# Interface edits in a minibinder against an SCP2 sterol-binding domain protein

The target was an SCP2 sterol-binding domain-containing protein from Actinomycetes: MASDTQKPKFGTVEVYELLANILNADPKWRDLAKPISYTMVYAYTAPIDKRFLLKFHQGEVVEVRDLLPGEEATADFVISGAPMVWRDLIQQKLSPTVAMASGKVKIKGSQAALLRHMKRFNYLISQLCSMDLEFS

The starting design was a 72-residue minibinder: SAQRRFDRRQLEEQQRAFGSPELGRLRDRFLDALERVTASDDPPDDDVERLVRPFREYRRLFQRLERRRRRS

The two are predicted to dock like this:
Amino acid sequence: MASDTQKPKFGTVEVYELLANILNADPKWRDLAKPISYTMVYAYTAPIDKRFLLKFHQGEVVEVRDLLPGEEATADFVISGAPMVWRDLIQQKLSPTVAMASGKVKIKGSQAALLRHMKRFNYLISQLCSMDLEFS
Amino acid sequence: SAQRRFDRRQLEEQQRAFGSPELGRLRDRFLDALERVTASDDPPDDDVERLVRPFREYRRLFQRLERRRRRS
């Protein structure tokens, strides 16, 4: 059955809630991501100024949060970028590899650990690209 | 792979934008190391270690070139 889900708005936690459902229901993702148990924060700078937390346990997204302003959160990786950079990533105008290598995103956490998981990262972004998002 | 072609295409555009042969050489080292890491779901530690330096060198040169272009 084709999806009739309302279009989540770019820069909102609804995007990441839908992503979590997609990933958890995806057997290819579940197999690829089975050994990972870490917490990611996706940070959008001004004017969105939002941080979205995804916690993985053995490949399953077990927590999605819209972090409060100033809220401390323990995360293995924080990936921060301008809203236009995130939009370009989601619309396949910018490769995640290139965003990291050109410094368009800032990374907090072990860079070696993040690079080890590039295959999973690329997969996750490709699922965001497949979603029908509202950008206004 | 499709991902490697996408990455290479964009990095080639960046190299052309700056006209830097050094950026092109770093791109090739970076992409080769990245391909070894992404060839496996669980890459060996040595492959990951060999990726970190080309990644950082590419990023450093790119940021230096970008800063110069924005000032001129």
């Amino acid at each position: 059955m084709a999806s009739d889900t309302q279009k989540p708005k770019f820069g909102t936690v609804e995007v990441y809630e839908l992503l979590a459902n997609i990933l958890n229901a995806d057997p290819k993702w579940r197999d690829l991501a089975k050994p990972i148990s870490y917490t990611m924060v996706y940070a959008y700078t001004a004017p969105i100024d939002k941080r979205f937390l995804l916690k993985f346990h053995q490949g399953e997204v077990v927590e999605v949060r819209d972090l409060l302003p100033g809220e401390e959160a323990t995360a293995d990786f924080v990936i921060s970028g301008a809203p236009m950079v995130w939009r370009d990533l989601i619309q396949q105008k910018l490769s995640p590899t290139v965003a990291m290598a050109s410094g368009k995103v800032k990374i907090k956490g072990s860079q070696a650990a993040l690079l080890r998981h590039m295959k999973r990262f690329n997969y996750l972004i490709s699922q965001l690209c497949s979603m029908d998002l509202e950008f206004s | 792979s499709a991902q490697r072609r996408f990455d290479r295409r964009q990095l080639e555009e960046q190299q052309r934008a700056f006209g830097s042969p050094e950026l092109g050489r770093l791109r090739d080292r970076f992409l080769d190391a990245l391909e070894r890491v992404t060839a496996s779901d669980d890459p060996p530690d040595d492959d990951v270690e060999r990726l970190v330096r080309p990644f950082r060198e590419y990023r450093r040169l790119f940021q230096r070139l970008e800063r110069r272009r924005r000032r001129s």

The site centred on two helical stretches of the target, Thr97 to Ser102 and Gln111 to Arg120. Binder Phe30, Leu34, Leu51 and Phe55, from helices 2 and 3, covered a largely nonpolar patch formed by target Thr97, Met100, Ala101, Leu115 and Met118. Binder helix 1 lay along the target loop from Gln92 to Ser95, while an acidic stretch leading into helix 3 faced target Arg116, Lys119 and Arg120.

All structures and changes in binding reported here were predicted, not measured. Each step edited the best design so far, called the incumbent. Target residues are labelled as such, and all others belong to the binder.

## The helix ends and the nonpolar centre

In step 1, predicted affinity after R56Q+R70A stood about level with that of the starting design. Gln56 kept the arginine's hydrogen bond to target Gln111, suggesting that this contact needed no charge. Position 70 had no stable partner before or after.

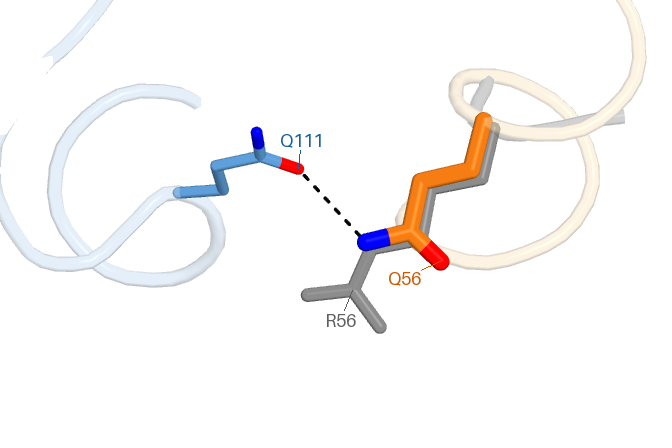
R56Q beside target Gln111, with the old side chain in gray, the new one in orange and the target residue in blue. Throughout, dashed lines are the polar contacts of just the one model drawn; the text counts only contacts that most of the models share.

Following R4Y+R71A in step 2, the binder was predicted to bind about as strongly as before. Both positions lay near the chain ends, where neither old nor new side chains engaged the target consistently.

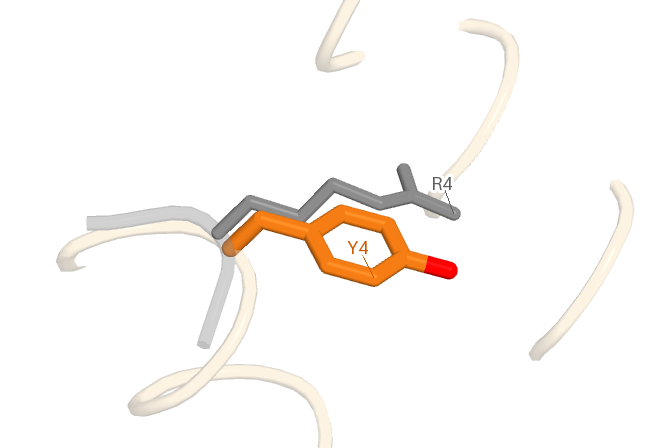
R4Y, with no target residue near enough to be drawn.

For F30L+L51W in step 3, the computed change in binding was a decrease. Phe30 had rested against target Thr97 and Ala101, but the smaller leucine only grazed the latter. Trp51, despite its bulk, gave up most of the contact with target Leu115. Either loss could have loosened the centre.

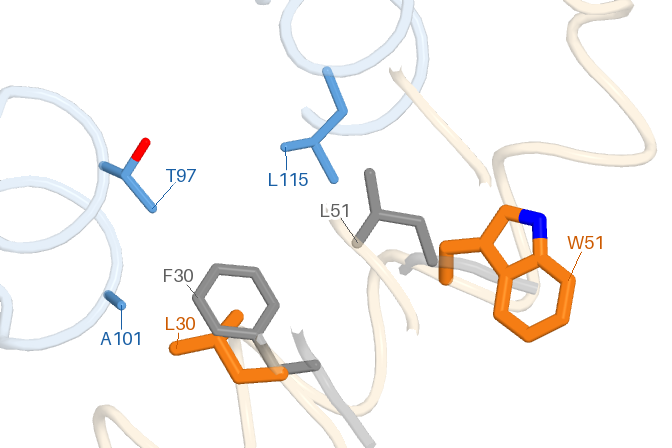
F30L+L51W with target Thr97, Ala101 and Leu115.

Step 4 examined D7N+L34V, and the prediction was little effect on binding. In helix 1, Asn7 kept the hydrogen bond to target Ser95 and stayed against target Thr97, though no longer hydrogen-bonded to it. Val34 still reached target Thr97 and Met118, so a smaller aliphatic residue appeared sufficient.

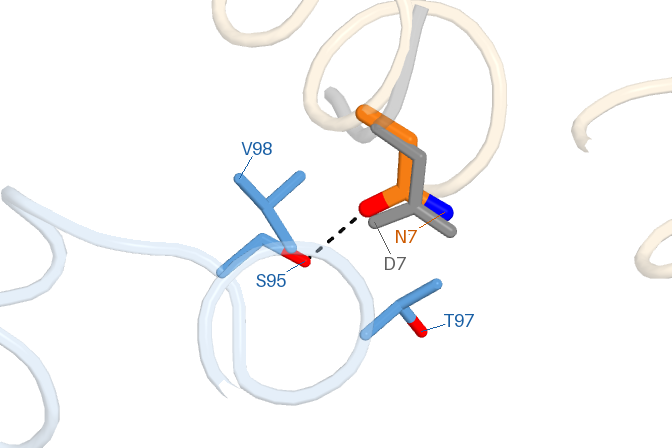
D7N with target Ser95, Thr97 and Val98.

With D42G+E66Y swapped in at step 5, the design was expected to bind much like the incumbent. Glycine removed a loop salt bridge to target Arg120, which apparently contributed little. Position 66, in helix 3, formed no lasting contact as either residue.

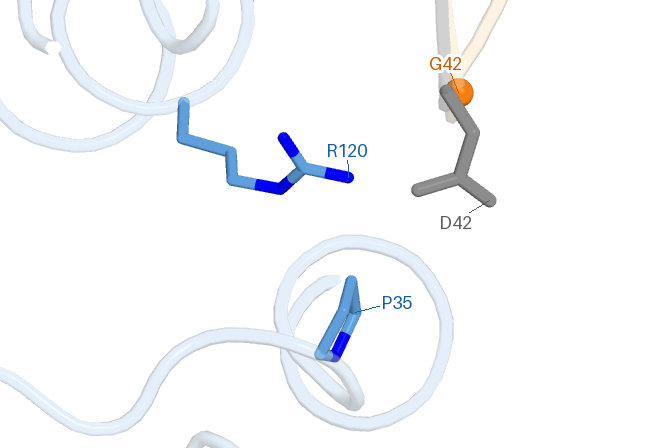
D42G with target Pro35 and Arg120.

In step 6, F55S+E66R was modelled as weaker than the incumbent. The Phe55 ring had spanned target Met100, Ala101 and Leu115, whereas serine only brushed the last two. Since Arg66 found no partner, lost nonpolar packing was the likelier cause, and a new hydrogen bond from Gln63 to the backbone of target Ser102 did not compensate.

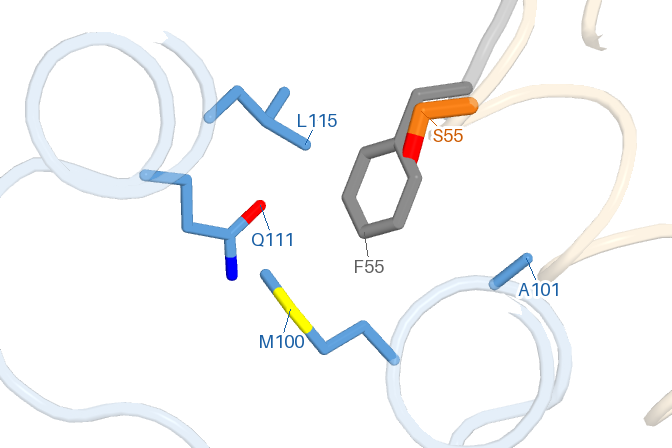
F55S with target Met100, Ala101, Gln111 and Leu115.

Predicted affinity after Q10F+A39S, step 7, fell below the incumbent's. In helix 1, Gln10 had hydrogen-bonded to the backbone of target Lys93 and Ser95. Phenylalanine lay against that loop and target Val98 but could form no such bonds, and Phe6 lost contact with target Leu94. Position 39 remained marginal to target Lys119, so the missing hydrogen bonds probably mattered more.

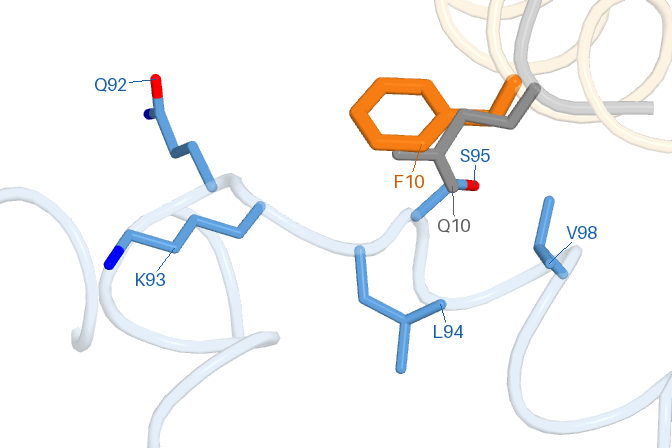
Q10F with target Lys93, Leu94, Ser95 and Val98.

Following L34R+E66D in step 8, the binder was predicted to bind more weakly. Arg34 stayed against target Met118 but traded packing with target Thr97 for a hydrogen bond, while Asp66 remained unengaged. The cost of placing a charge in the nonpolar patch was a plausible explanation.

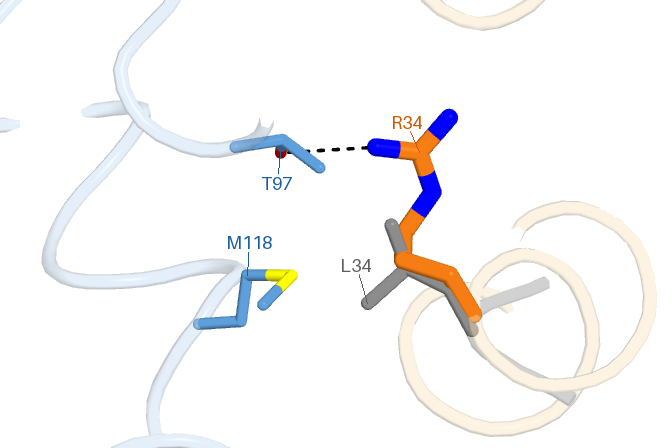
L34R with target Thr97 and Met118.

## Helix 3 and the acidic loop

For L51K+R59Q in step 9, the computed change in binding was negligible. Lys51 let go of target Leu115. Gln59 stayed against target Ala101 and replaced a hydrogen bond to the backbone of target Val105 with bonds to target Gln111 and the target Met100 backbone. In the loop region, Asp41 lost its salt bridge to target Lys119 as Thr38 gained contacts there, so gains may have offset losses.

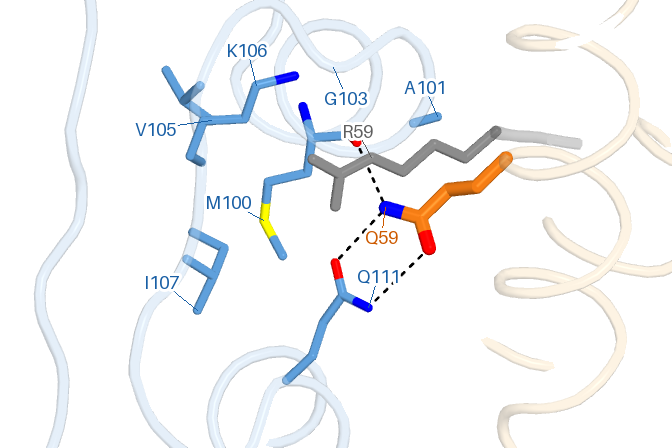
R59Q with target Met100, Ala101, Val105 and Gln111.

Step 10 examined the loop edits S40Q+P43W, with no clear effect on predicted binding. Trp43 kept the backbone hydrogen bond to target Arg116 without the proline's packing, and Gln40 had no steady partner. Asp41 again lost its salt bridge while Val37 and Thr38 settled against target Arg116, suggesting that this region could adopt several comparable arrangements.

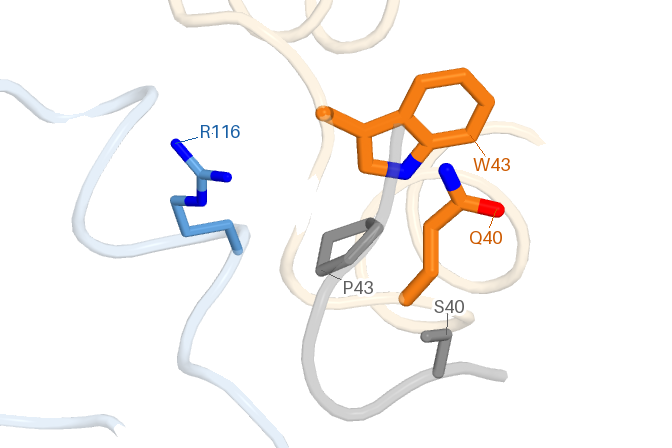
S40Q+P43W near target Arg116, with the old binder laid onto the new pose.

With S40Q+D45W swapped in at step 11, expected binding again resembled the incumbent's. At the start of helix 3, tryptophan exchanged the salt bridge to target Arg116 for packing against target Ala112, Ala113 and Arg116, seemingly an even trade. Position 40 still only skimmed target Lys119.

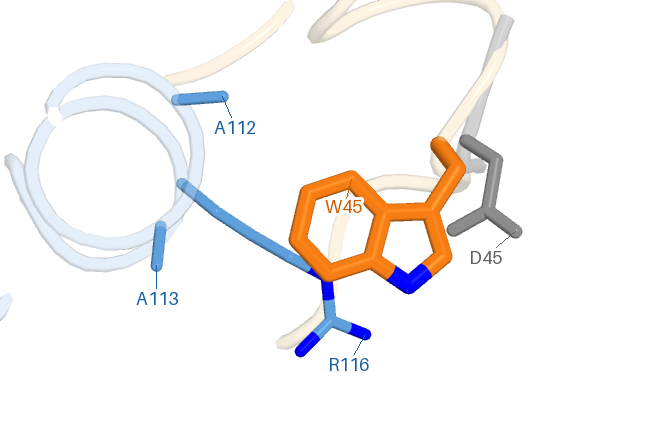
D45W with target Ala112, Ala113 and Arg116.

## The central patch and its flanks

In step 12, L34D+L51Y was modelled as weaker than the incumbent. Tyr51 preserved contact with target Leu115, but Asp34 lost target Thr97 and Met118, and helix 1 shed some packing. Together with the valine and arginine variants, this suggested that position 34 needed a nonpolar side chain.

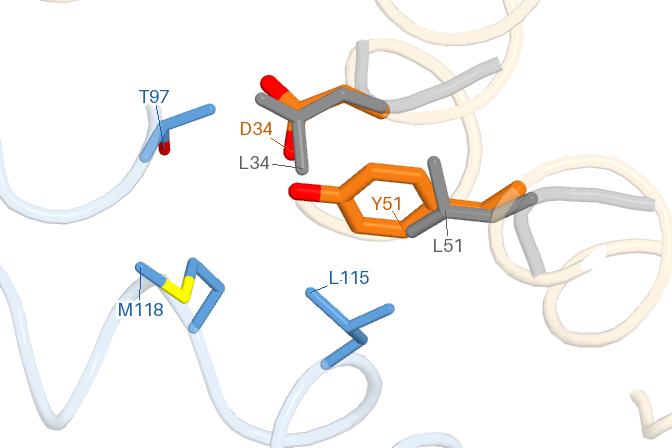
L34D+L51Y with target Thr97, Leu115 and Met118.

Predicted affinity after Q3M+S40F, step 13, stood close to the incumbent's. Met3 retained only a slight touch of the glutamine's contact with target Asn122, and Phe40, like serine, scarcely reached target Lys119. Both positions appeared peripheral.

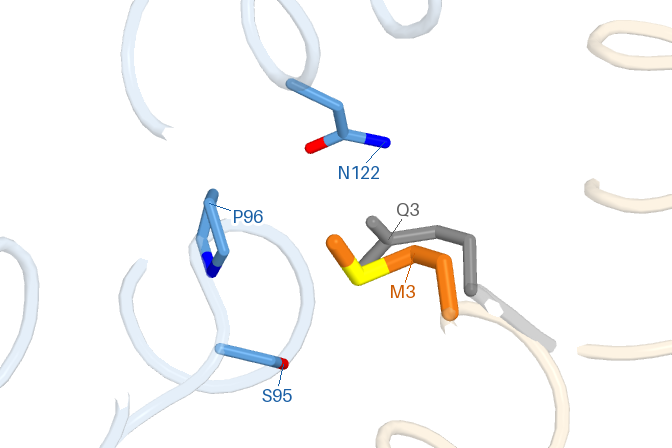
Q3M with target Ser95, Pro96 and Asn122.

Following D7S+Q63A in step 14, the binder was predicted to bind about as well as before. Ser7, like asparagine, kept the hydrogen bond to target Ser95 and dropped the one to target Thr97. Ala63 removed only glancing contacts with target Ser102 and Gly103, while Gln14 gained a hydrogen bond to that serine.

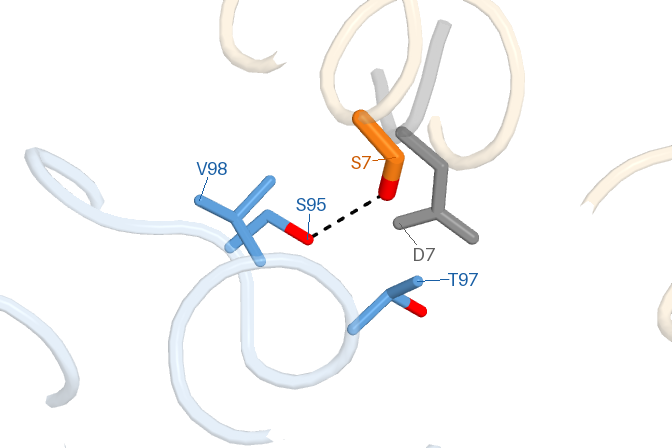
D7S with target Ser95, Thr97 and Val98.

For Q10D+F55E in step 15, computed binding decreased. The shorter Asp10 bonded to the backbone of target Ser95 but no longer to that of target Lys93. Glu55 gained a hydrogen bond to target Gln111, yet lost target Ala101 and brought a charge beside target Met100 and Leu115. Either edit could have been responsible.

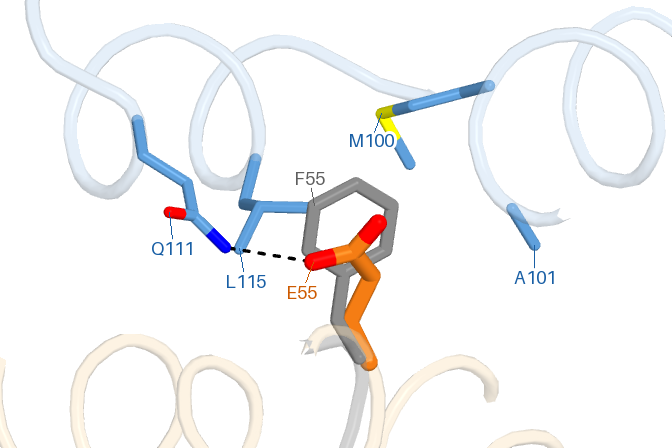
F55E with target Met100, Ala101, Gln111 and Leu115.

Step 16 examined D7L+F55M, and the prediction was essentially unchanged binding. Leu7 lay against target Thr97 without the aspartate's hydrogen bonds, which thus seemed dispensable. Met55 lost target Met100 but covered target Ala101 and Leu115, plausibly supplying the nonpolar bulk that serine and glutamate had lacked. Leu34 also lost its packing, and the contacts did not explain why this carried no apparent cost.

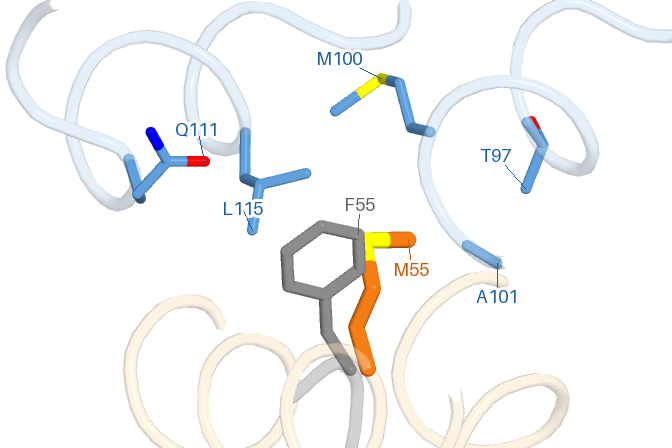
F55M with target Met100, Ala101 and Leu115.

With E49D+R56Q swapped in at step 17, the binder was expected to perform like the incumbent, which was still the starting design. Position 49 in helix 3 had no persistent contact as either acid, and Gln56 again held the hydrogen bond to target Gln111.

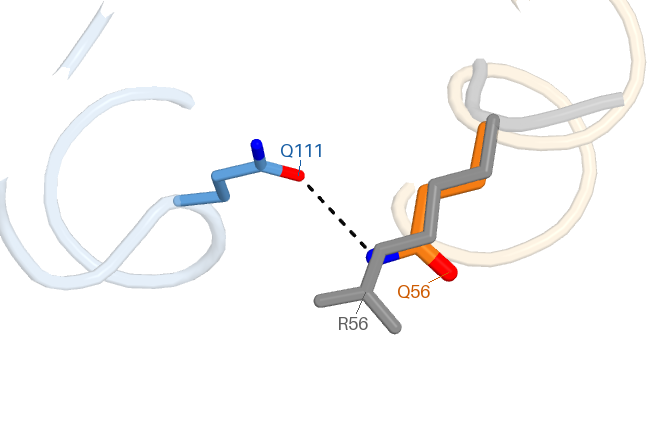
R56Q with target Gln111.

## Helix 1 and the target loops

In step 18, D7N+Q14L was modelled as stronger than the incumbent, and both edits were carried forward. Gln14 had hardly reached target Val98 and Ser102, whereas leucine settled against target Lys104, whose long aliphatic stem can suit a nonpolar partner. Asn7 behaved as in step 4, where no gain had appeared. Leu14 was therefore the likelier contributor, although it was not tested alone. The improvement came despite lost packing at Gln3 and Phe6.

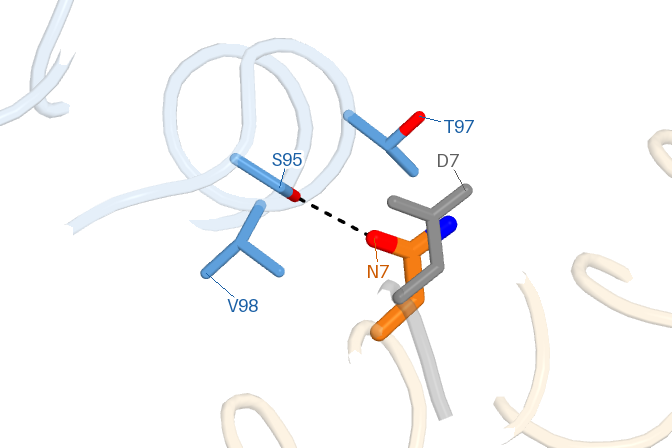
D7N with target Ser95, Thr97 and Val98.

Predicted affinity after F6R+A17P, step 19, rose above that of the new incumbent, and these edits were also kept. Arg6 preserved the phenylalanine's contact with target Ser95 and added a hydrogen bond to the backbone of target Gln92, a role suited to a long, flexible donor. Position 17 had no stable target contact before or after, although proline might have altered the shape of helix 1. The two effects could not be separated.

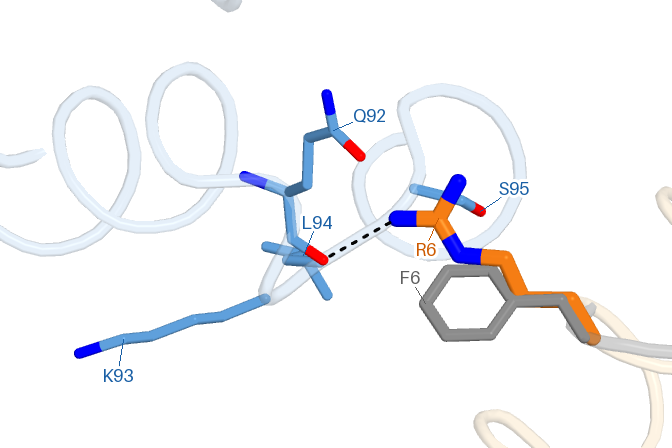
F6R with target Gln92, Lys93, Leu94 and Ser95.

## The interface as a whole

The best design carried F6R+D7N+Q14L+A17P and was predicted to bind far better than the start, with a confidently modelled interface: SAQRRRNRRQLEELQRPFGSPELGRLRDRFLDALERVTASDDPPDDDVERLVRPFREYRRLFQRLERRRRRS

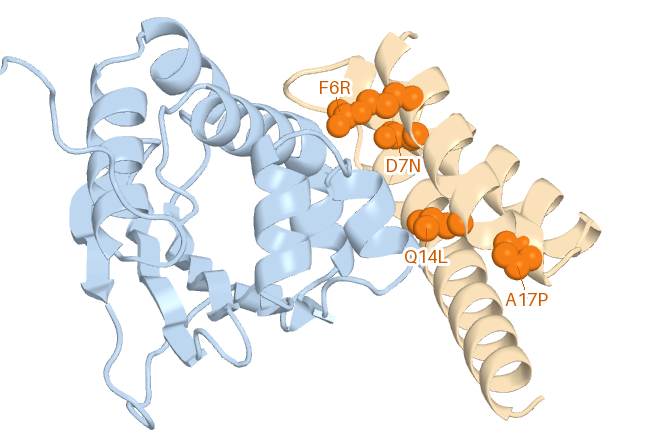
The final complex, with the target in pale blue, the binder in pale orange and the side chains that differ from the start as orange spheres.

Because the edits came in pairs, preferences at single positions remained inferences. Binder positions 7 and 56, the acidic loop and the chain ends accepted the substitutions tried, and the salt bridges to the target's basic residues appeared replaceable. The predicted gains came from helix 1, with a long hydrogen-bond donor at position 6 facing the target Gln92 backbone and a nonpolar residue at 14 against target Lys104, accompanied by Asn7 and Pro17.

To carry the interface, the predictions favored a nonpolar centre over target Thr97, Ala101, Leu115 and Met118: phenylalanine at binder position 30, leucine or valine at 34, and phenylalanine or methionine at 55. Beside it, they favored glutamine at 10 to bond with the target loop's backbone. They argued against a charge at 34, a small polar or acidic residue at 55, replacement of Gln10, and a smaller residue at 30 combined with tryptophan at 51.